User: Here are the two sequences.

Target, a CesT family type III secretion system chaperone from an unclassified Shewanella: MITTWLAQLGIASLNSAEDVFNITVDQGPNILFEKELGDWLMAARIGPCPRDLSQGKWLVMLQINGPFSPMAPFHITVDTAGDILLWSRISESEISLELLNLRYQALLEYYTYLDNFLYKEESTEAQVTPRTMTGSFNFV

Starting antibody Fv, VH and VL: VH: DVHLQESGPGLVKPSQSLSLTCYVTGYSITYGGLWTWIRQFPGNKLEWMGYINYDGRSYYNPSLKNRISITRDTSKNQFFLKLNSVTAEDTASYYCAALFLVGLVFILYWGQGTTLTVSS VL: QIVLTQSPAIMSASPGEKVTLTCSASSTVYDVLLYWYQQKPGSSPKLWIYSGSKLASGVPARFSGSGSGTSYSLTISSLEAEDGASYFCHQPLLGPLTFGGGTKLEIK

Modelled complex:
Amino acid sequence: MITTWLAQLGIASLNSAEDVFNITVDQGPNILFEKELGDWLMAARIGPCPRDLSQGKWLVMLQINGPFSPMAPFHITVDTAGDILLWSRISESEISLELLNLRYQALLEYYTYLDNFLYKEESTEAQVTPRTMTGSFNFV
Amino acid sequence: DVHLQESGPGLVKPSQSLSLTCYVTGYSITYGGLWTWIRQFPGNKLEWMGYINYDGRSYYNPSLKNRISITRDTSKNQFFLKLNSVTAEDTASYYCAALFLVGLVFILYWGQGTTLTVSS
Amino acid sequence: QIVLTQSPAIMSASPGEKVTLTCSASSTVYDVLLYWYQQKPGSSPKLWIYSGSKLASGVPARFSGSGSGTSYSLTISSLEAEDGASYFCHQPLLGPLTFGGGTKLEIK
Repeated sequence: MITTWLAQLGIASLNSAEDVFNITVDQGPNILFEKELGDWLMAARIGPCPRDLSQGKWLVMLQINGPFSPMAPFHITVDTAGDILLWSRISESEISLELLNLRYQALLEYYTYLDNFLYKEESTEAQVTPRTMTGSFNFV
Repeated sequence: DVHLQESGPGLVKPSQSLSLTCYVTGYSITYGGLWTWIRQFPGNKLEWMGYINYDGRSYYNPSLKNRISITRDTSKNQFFLKLNSVTAEDTASYYCAALFLVGLVFILYWGQGTTLTVSS
Repeated sequence: QIVLTQSPAIMSASPGEKVTLTCSASSTVYDVLLYWYQQKPGSSPKLWIYSGSKLASGVPARFSGSGSGTSYSLTISSLEAEDGASYFCHQPLLGPLTFGGGTKLEIK
């Protein structure tokens, strides 16, 4: 499934290992896919744990990571290197090309939101209009 | 864009159950978000009632805990409100809504609302 | 749970006036978690101000939000007739989403 999806993106499979895939998005995250116990872990490293993030912003990070988060099925943790990790789990029984496209697009959006929120504290006019999650993706 | 539309009976007798349906288009309720019910009483007070998440788990306002059920039908992309043992105090406009994070802003996408009256 | 209190329930003002609507919280609320909604009769609420002071898309520049701790306000610098609506402060914390009781702003 992952190799078929990568081919749809125009990315040829670079290895014969079918349990681990690593994708580099131009001007974006490195995305890891790793198969564990019948599920796929889809993950991106955001960056180092910020030293001086305000208490209010840390509370937002915890809120969006709670058991009934509107960001679900995405979660945030700190990896073994102490870096912020954005991740989602995809069940083998639920996986499809459509679901992979939607999760990939959402991951890119959340990566951008978190990068700006954690490291680029300057306020800007925000767009609060969501994108449809069932629309076409542009992978050029 | 996600679109939500409520449907229900308009009138319910005291002590019975009210049942509402939310029809969702433009987004699958299984892909993400919190699928939410909010009501607005005469006099404008808003009350969050509860939500059901993308994987079918529900969370309810403690004030309604023993009377409320929020469920879904993923094949129809619909979610439902059931409120038992209604009284005149349950007369309100009922909204379904979707809660998302957009730019780390908590965004509610509201349906149009439907008025439900509890009367003999 | 945090209780958001808005008083008065009804406020009247004339076009051109400066109007300030207030929201009091029962305990400290961080501004990044304090929002405002506008609702006109017959319509669902619309996000108006988020994260304490940031204007939602399409909101006129005459609106502003401010506050910290337990006291927040929405200000209209020069009231226009189209601003007549109900305004709700809102805290989007997980668990019970909470709304203030609202202030209905009537145009004289």

Where does the antibody sit?

Model: It covers the target's helical stretch from Q55 to I64, the loop from P67 to P73, and helical residues around L102 and Y113. It also reaches target V128 and P130, toward the C-terminus. Numbering is sequential along each chain, and antibody residues are marked VH or VL. Every structure and every verdict on binding here comes from computation, not measurement.

User: Would VL Y30->M tighten or loosen the grip on the target?

Model: Loosen it greatly, by prediction, so the starting design remains the running best. This CDR-L1 tyrosine hydrogen-bonds to target Q55 and lies against target Q55, G56 and L59. With methionine, the complex cannot be placed reliably. Losing both the hydroxyl and the flat ring is a plausible cause.

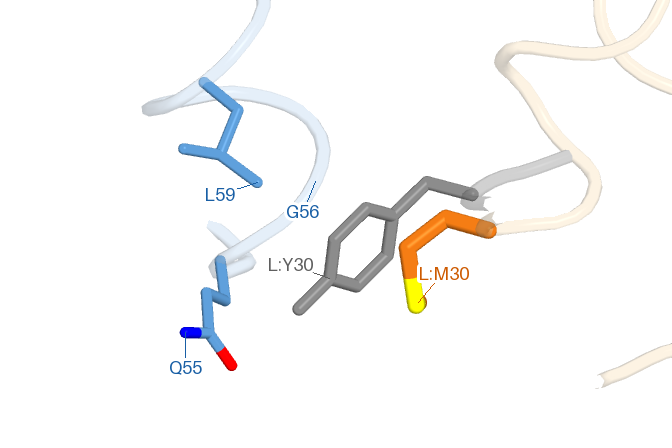
VL Y30->M is overlaid on the earlier pose by target Q55, G56 and L59, with the old side chain gray, the new one orange and the target's residues blue. Each close-up shows one of several predicted models, with close polar atoms joined by dashes; the text counts only contacts that most of the models share.

User: What happens to affinity when VH Y109->W is introduced?

Model: Predicted affinity falls, and tyrosine stays. The larger CDR-H3 ring keeps target P130 and adds R131. Elsewhere, VH F106 and the VL P92 backbone pick up target Q63, while VH V102 loses target P130. The contacts grow overall, so they don't explain the decline.

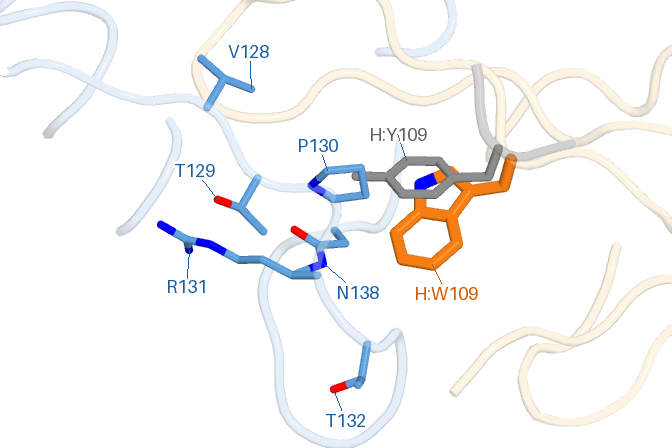
VH Y109->W is shown with target V128, P130 and R131.

User: How does VH L101->I stack up against the running best?

Model: Roughly level in predicted binding, so leucine is kept. Either isomer nestles against target I64, P70 and M71, suggesting that this greasy patch accepts both shapes. Neighboring CDR-H3 residues lose target L114, V128 and P130 at no evident cost.

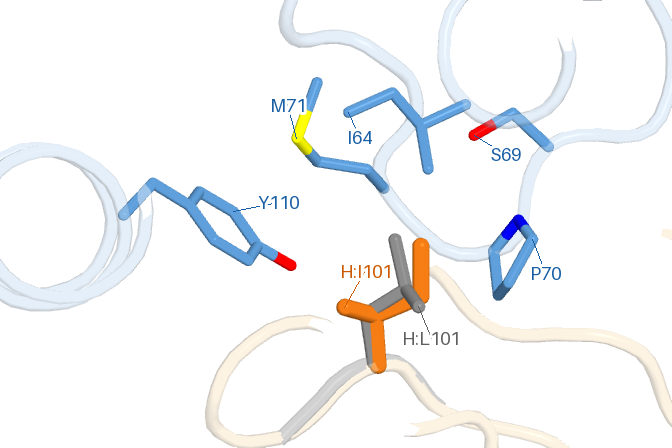
VH L101->I is shown with target I64, P70 and M71.

User: Does VH Y54->W strengthen or weaken the hold?

Model: It is predicted to weaken it sharply and is dropped. The CDR-H2 tyrosine rests on target A72 and P73, whereas the tryptophan candidate has no trustworthy pose. The bulkier indole may not fit beside that loop.

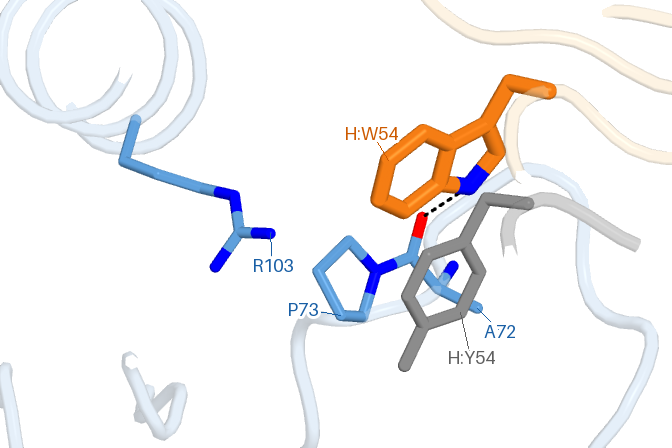
VH Y54->W is shown with target A72, P73 and R103.

User: What does VH V102->P do to affinity?

Model: Computed affinity rises, making this the running best. Valine touches target V128 and P130, while proline only grazes target Y113, so direct contact doesn't account for the gain. Proline restricts the backbone and may hold CDR-H3 in a favorable shape.

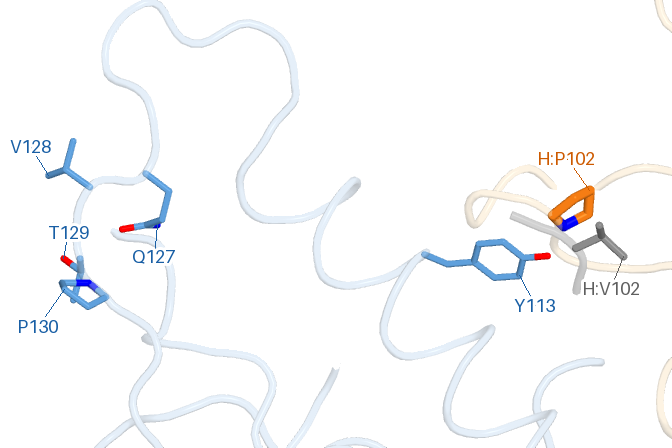
VH V102->P is shown with target Y113, V128 and P130.

User: How does VH L104->K compare with the running best?

Model: Far behind it in the predictions, so leucine remains. In the running best, this CDR-H3 leucine sits among target I64, Y110, Y113, L114 and F117. Lysine leaves the binding mode uncertain, probably because burying a charge in such hydrophobic surroundings is costly.

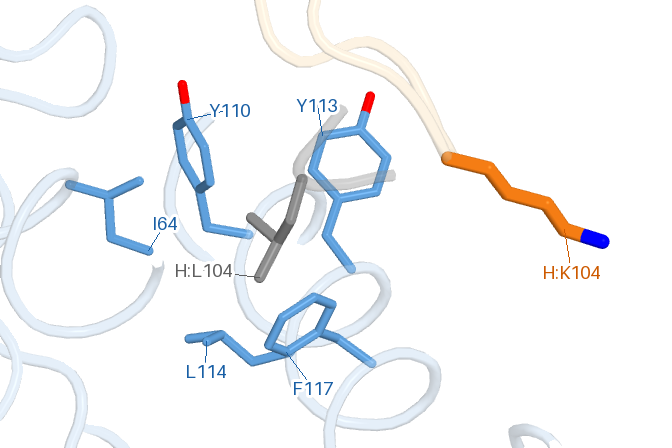
VH L104->K is overlaid on the earlier pose among target I64, Y110, Y113, L114 and F117.

User: Would VH Y59->L tighten or loosen the grip?

Model: Tighten it, as modelled, and the mutation joins VH P102 in the running best. Both side chains meet target F68 from CDR-H2, and VH F106 now also reaches target V60. Leucine may fit the phenyl ring more comfortably; an aromatic partner appears unnecessary here.

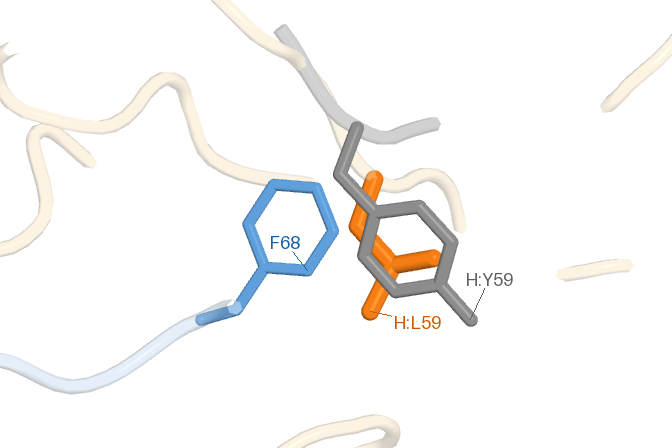
VH Y59->L is shown with target F68.

User: What happens to affinity with VH R57->K?

Model: Predicted affinity holds steady, and arginine stays. Both residues lean on target F68. Each offers a long hydrocarbon stem and a positive tip, which may explain why they are interchangeable beside that ring.

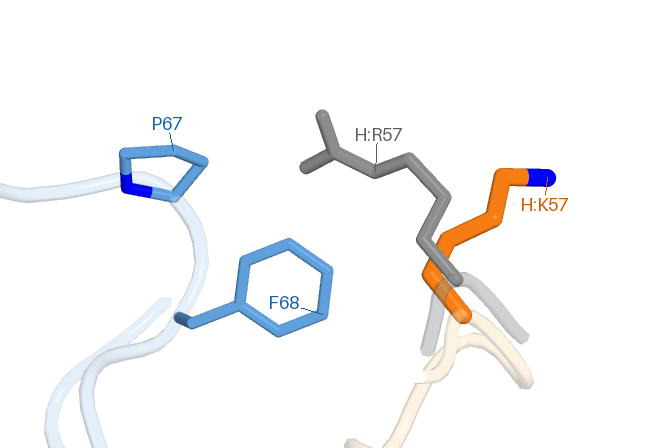
VH R57->K is shown with target P67 and F68.

User: Where does VH P102->I stand against the running best?

Model: Behind it on predicted binding, so proline is retained. Isoleucine brushes target V128 and R131 as well as Y113, and VH F106 trades target V60 for P70. Proline has now outdone both valine and isoleucine, which fits the idea that backbone shape matters more here than reach.

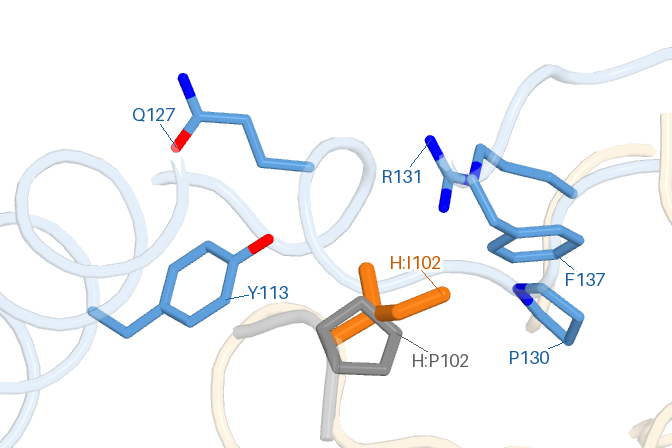
VH P102->I is shown with target Y113, P130 and R131.

User: Is the grip tighter or looser with VH Y54->S?

Model: Neither, the predictions suggest, and tyrosine stays. Serine gives up target P73 and only skims A72. The pose shifts: VH N53 loses target F68, VH L101 loses target M71, and VL V32 gains target V60. The ring seems dispensable, although the rearrangement may mask some loss.

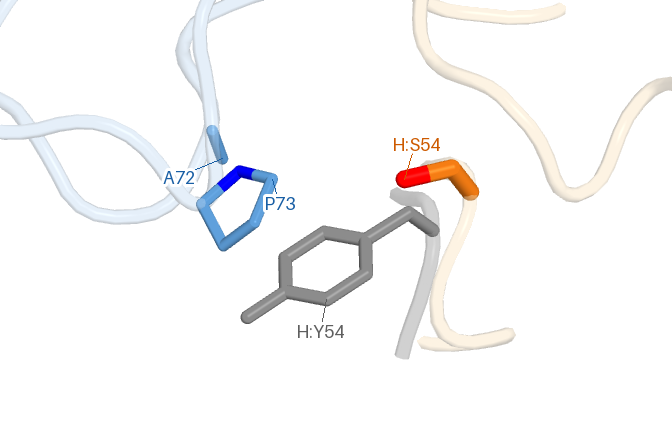
VH Y54->S is shown with target A72 and P73.

User: How does affinity respond to VL P96->Q?

Model: It rises in the predictions, and this candidate becomes the running best. Neither residue at this CDR-L3 position makes lasting contact with the target, so contacts offer no explanation. Removing proline might let the loop settle differently around VL L93 and L94, which do touch the target.

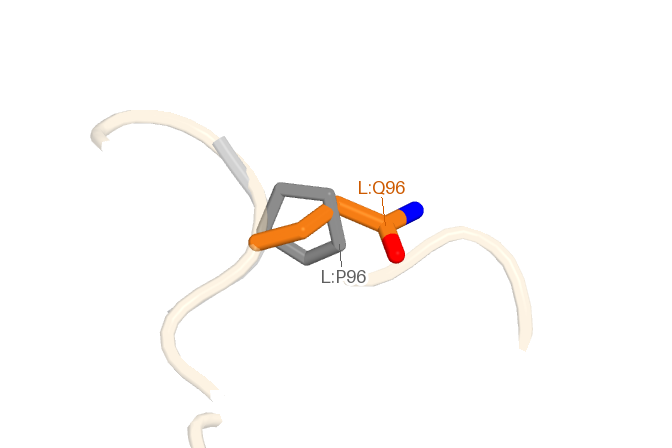
VL P96->Q is shown with no target residue near enough to draw.

User: How does VH I107->V measure up?

Model: About level in computed binding, so isoleucine is kept. This CDR-H3 residue touches target V128 in the starting design but has no consistent partner in the running best. Valine has none either, so trimming a carbon probably costs little.

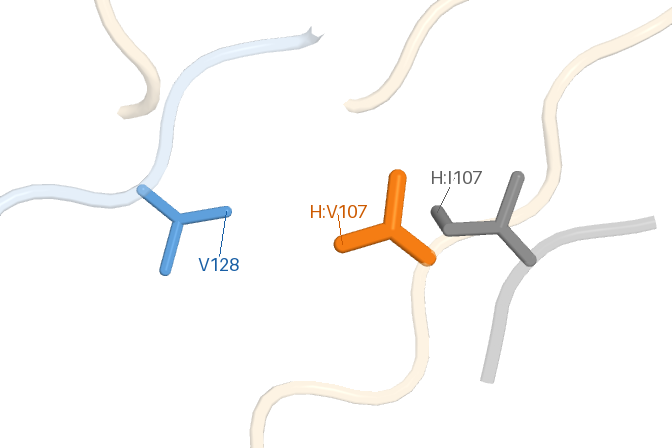
VH I107->V is shown with target V128.

User: Would VH Y54->L firm up or relax the hold?

Model: Neither, going by the predictions, and it is not adopted. Leucine keeps target A72 but loses P73, while VH Y31 gains a hydrogen bond to target E98. With serine and leucine tolerated and tryptophan not, the position seems to have a size limit but little need for a ring.

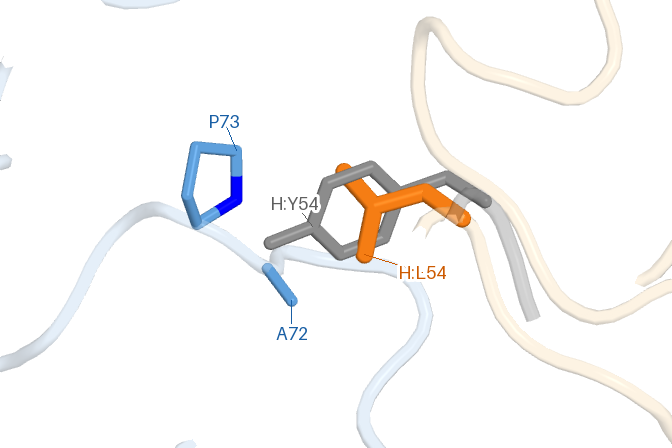
VH Y54->L is shown with target A72 and P73.

User: What becomes of affinity with VH Y31->F?

Model: It is predicted to hold steady, so tyrosine remains. Both CDR-H1 rings lie against target L102. The starting design's hydrogen bond from this tyrosine to target E98 is already absent in the running best, which may be why the hydroxyl isn't missed.

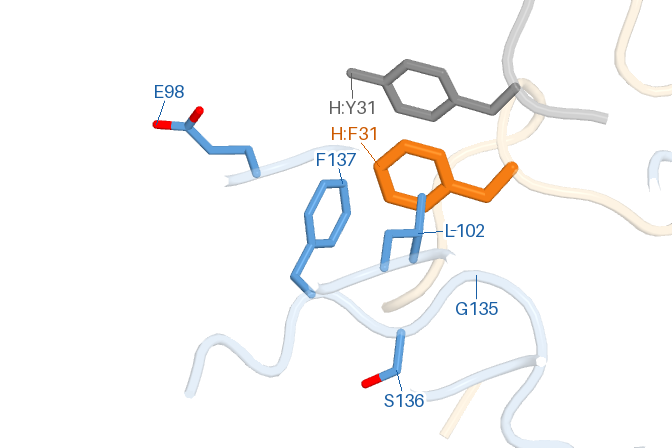
VH Y31->F is shown with target E98 and L102.

User: How does VH L104->V fare against the running best?

Model: Far behind it in predicted binding, and leucine stays. Valine keeps target Y113, L114 and F117 but falls short of I64 and Y110. VL L94 also loses target S69, while VH N53 gains a hydrogen bond to the target P67 backbone. Taken with the lysine result, this suggests the pocket needs a side chain both nonpolar and long enough to fill it.

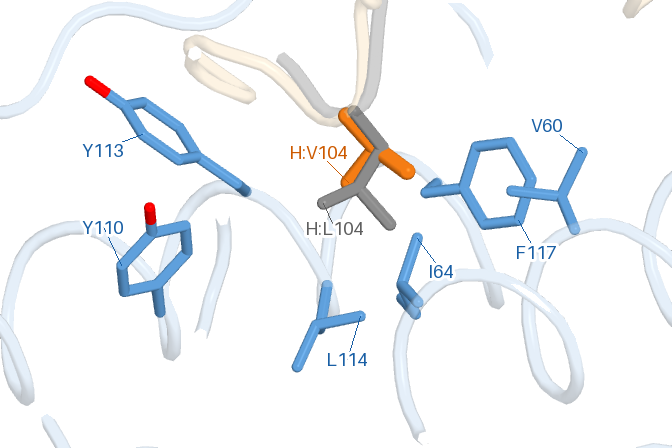
VH L104->V is shown with target I64, Y110, Y113, L114 and F117.

User: Which design is best overall?

Model: The one carrying VH V102->P, VH Y59->L and VL P96->Q. It is predicted to bind far better than the starting design, with a confidently modelled interface.

Its sequence: VH: DVHLQESGPGLVKPSQSLSLTCYVTGYSITYGGLWTWIRQFPGNKLEWMGYINYDGRSLYNPSLKNRISITRDTSKNQFFLKLNSVTAEDTASYYCAALFLPGLVFILYWGQGTTLTVSS VL: QIVLTQSPAIMSASPGEKVTLTCSASSTVYDVLLYWYQQKPGSSPKLWIYSGSKLASGVPARFSGSGSGTSYSLTISSLEAEDGASYFCHQPLLGQLTFGGGTKLEIK

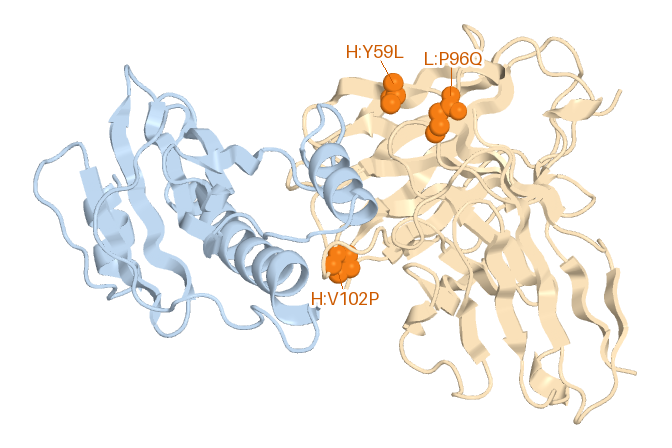
The whole final complex is shown with the target pale blue, the binder pale orange and side chains that differ from the start as orange spheres.

User: What does this target want from a binder?

Model: The predictions favor a largely hydrophobic interface with two especially sensitive positions. VH 104 calls for leucine, reaching target I64 and Y110 as well as Y113, L114 and F117. VL 30 calls for tyrosine, lying along target G56 and L59 and hydrogen-bonding to Q55.

Around them, the predictions favor leucine or isoleucine at VH 101 against target I64, P70 and M71, and leucine at VH 59 with arginine or lysine at VH 57 against target F68. Either tyrosine or phenylalanine serves at VH 31 beside target L102. VH L34, Y51, L99 and F106 and VL V32, L33, L93 and L94 complete the surface, though their preferences are untested. Proline at VH 102 and glutamine at VL 96 help with little or no contact, perhaps through loop shape.

The predictions argue against a charged or shorter side chain at VH 104, methionine at VL 30, tryptophan at VH 54 or VH 109, and valine or isoleucine in place of VH P102.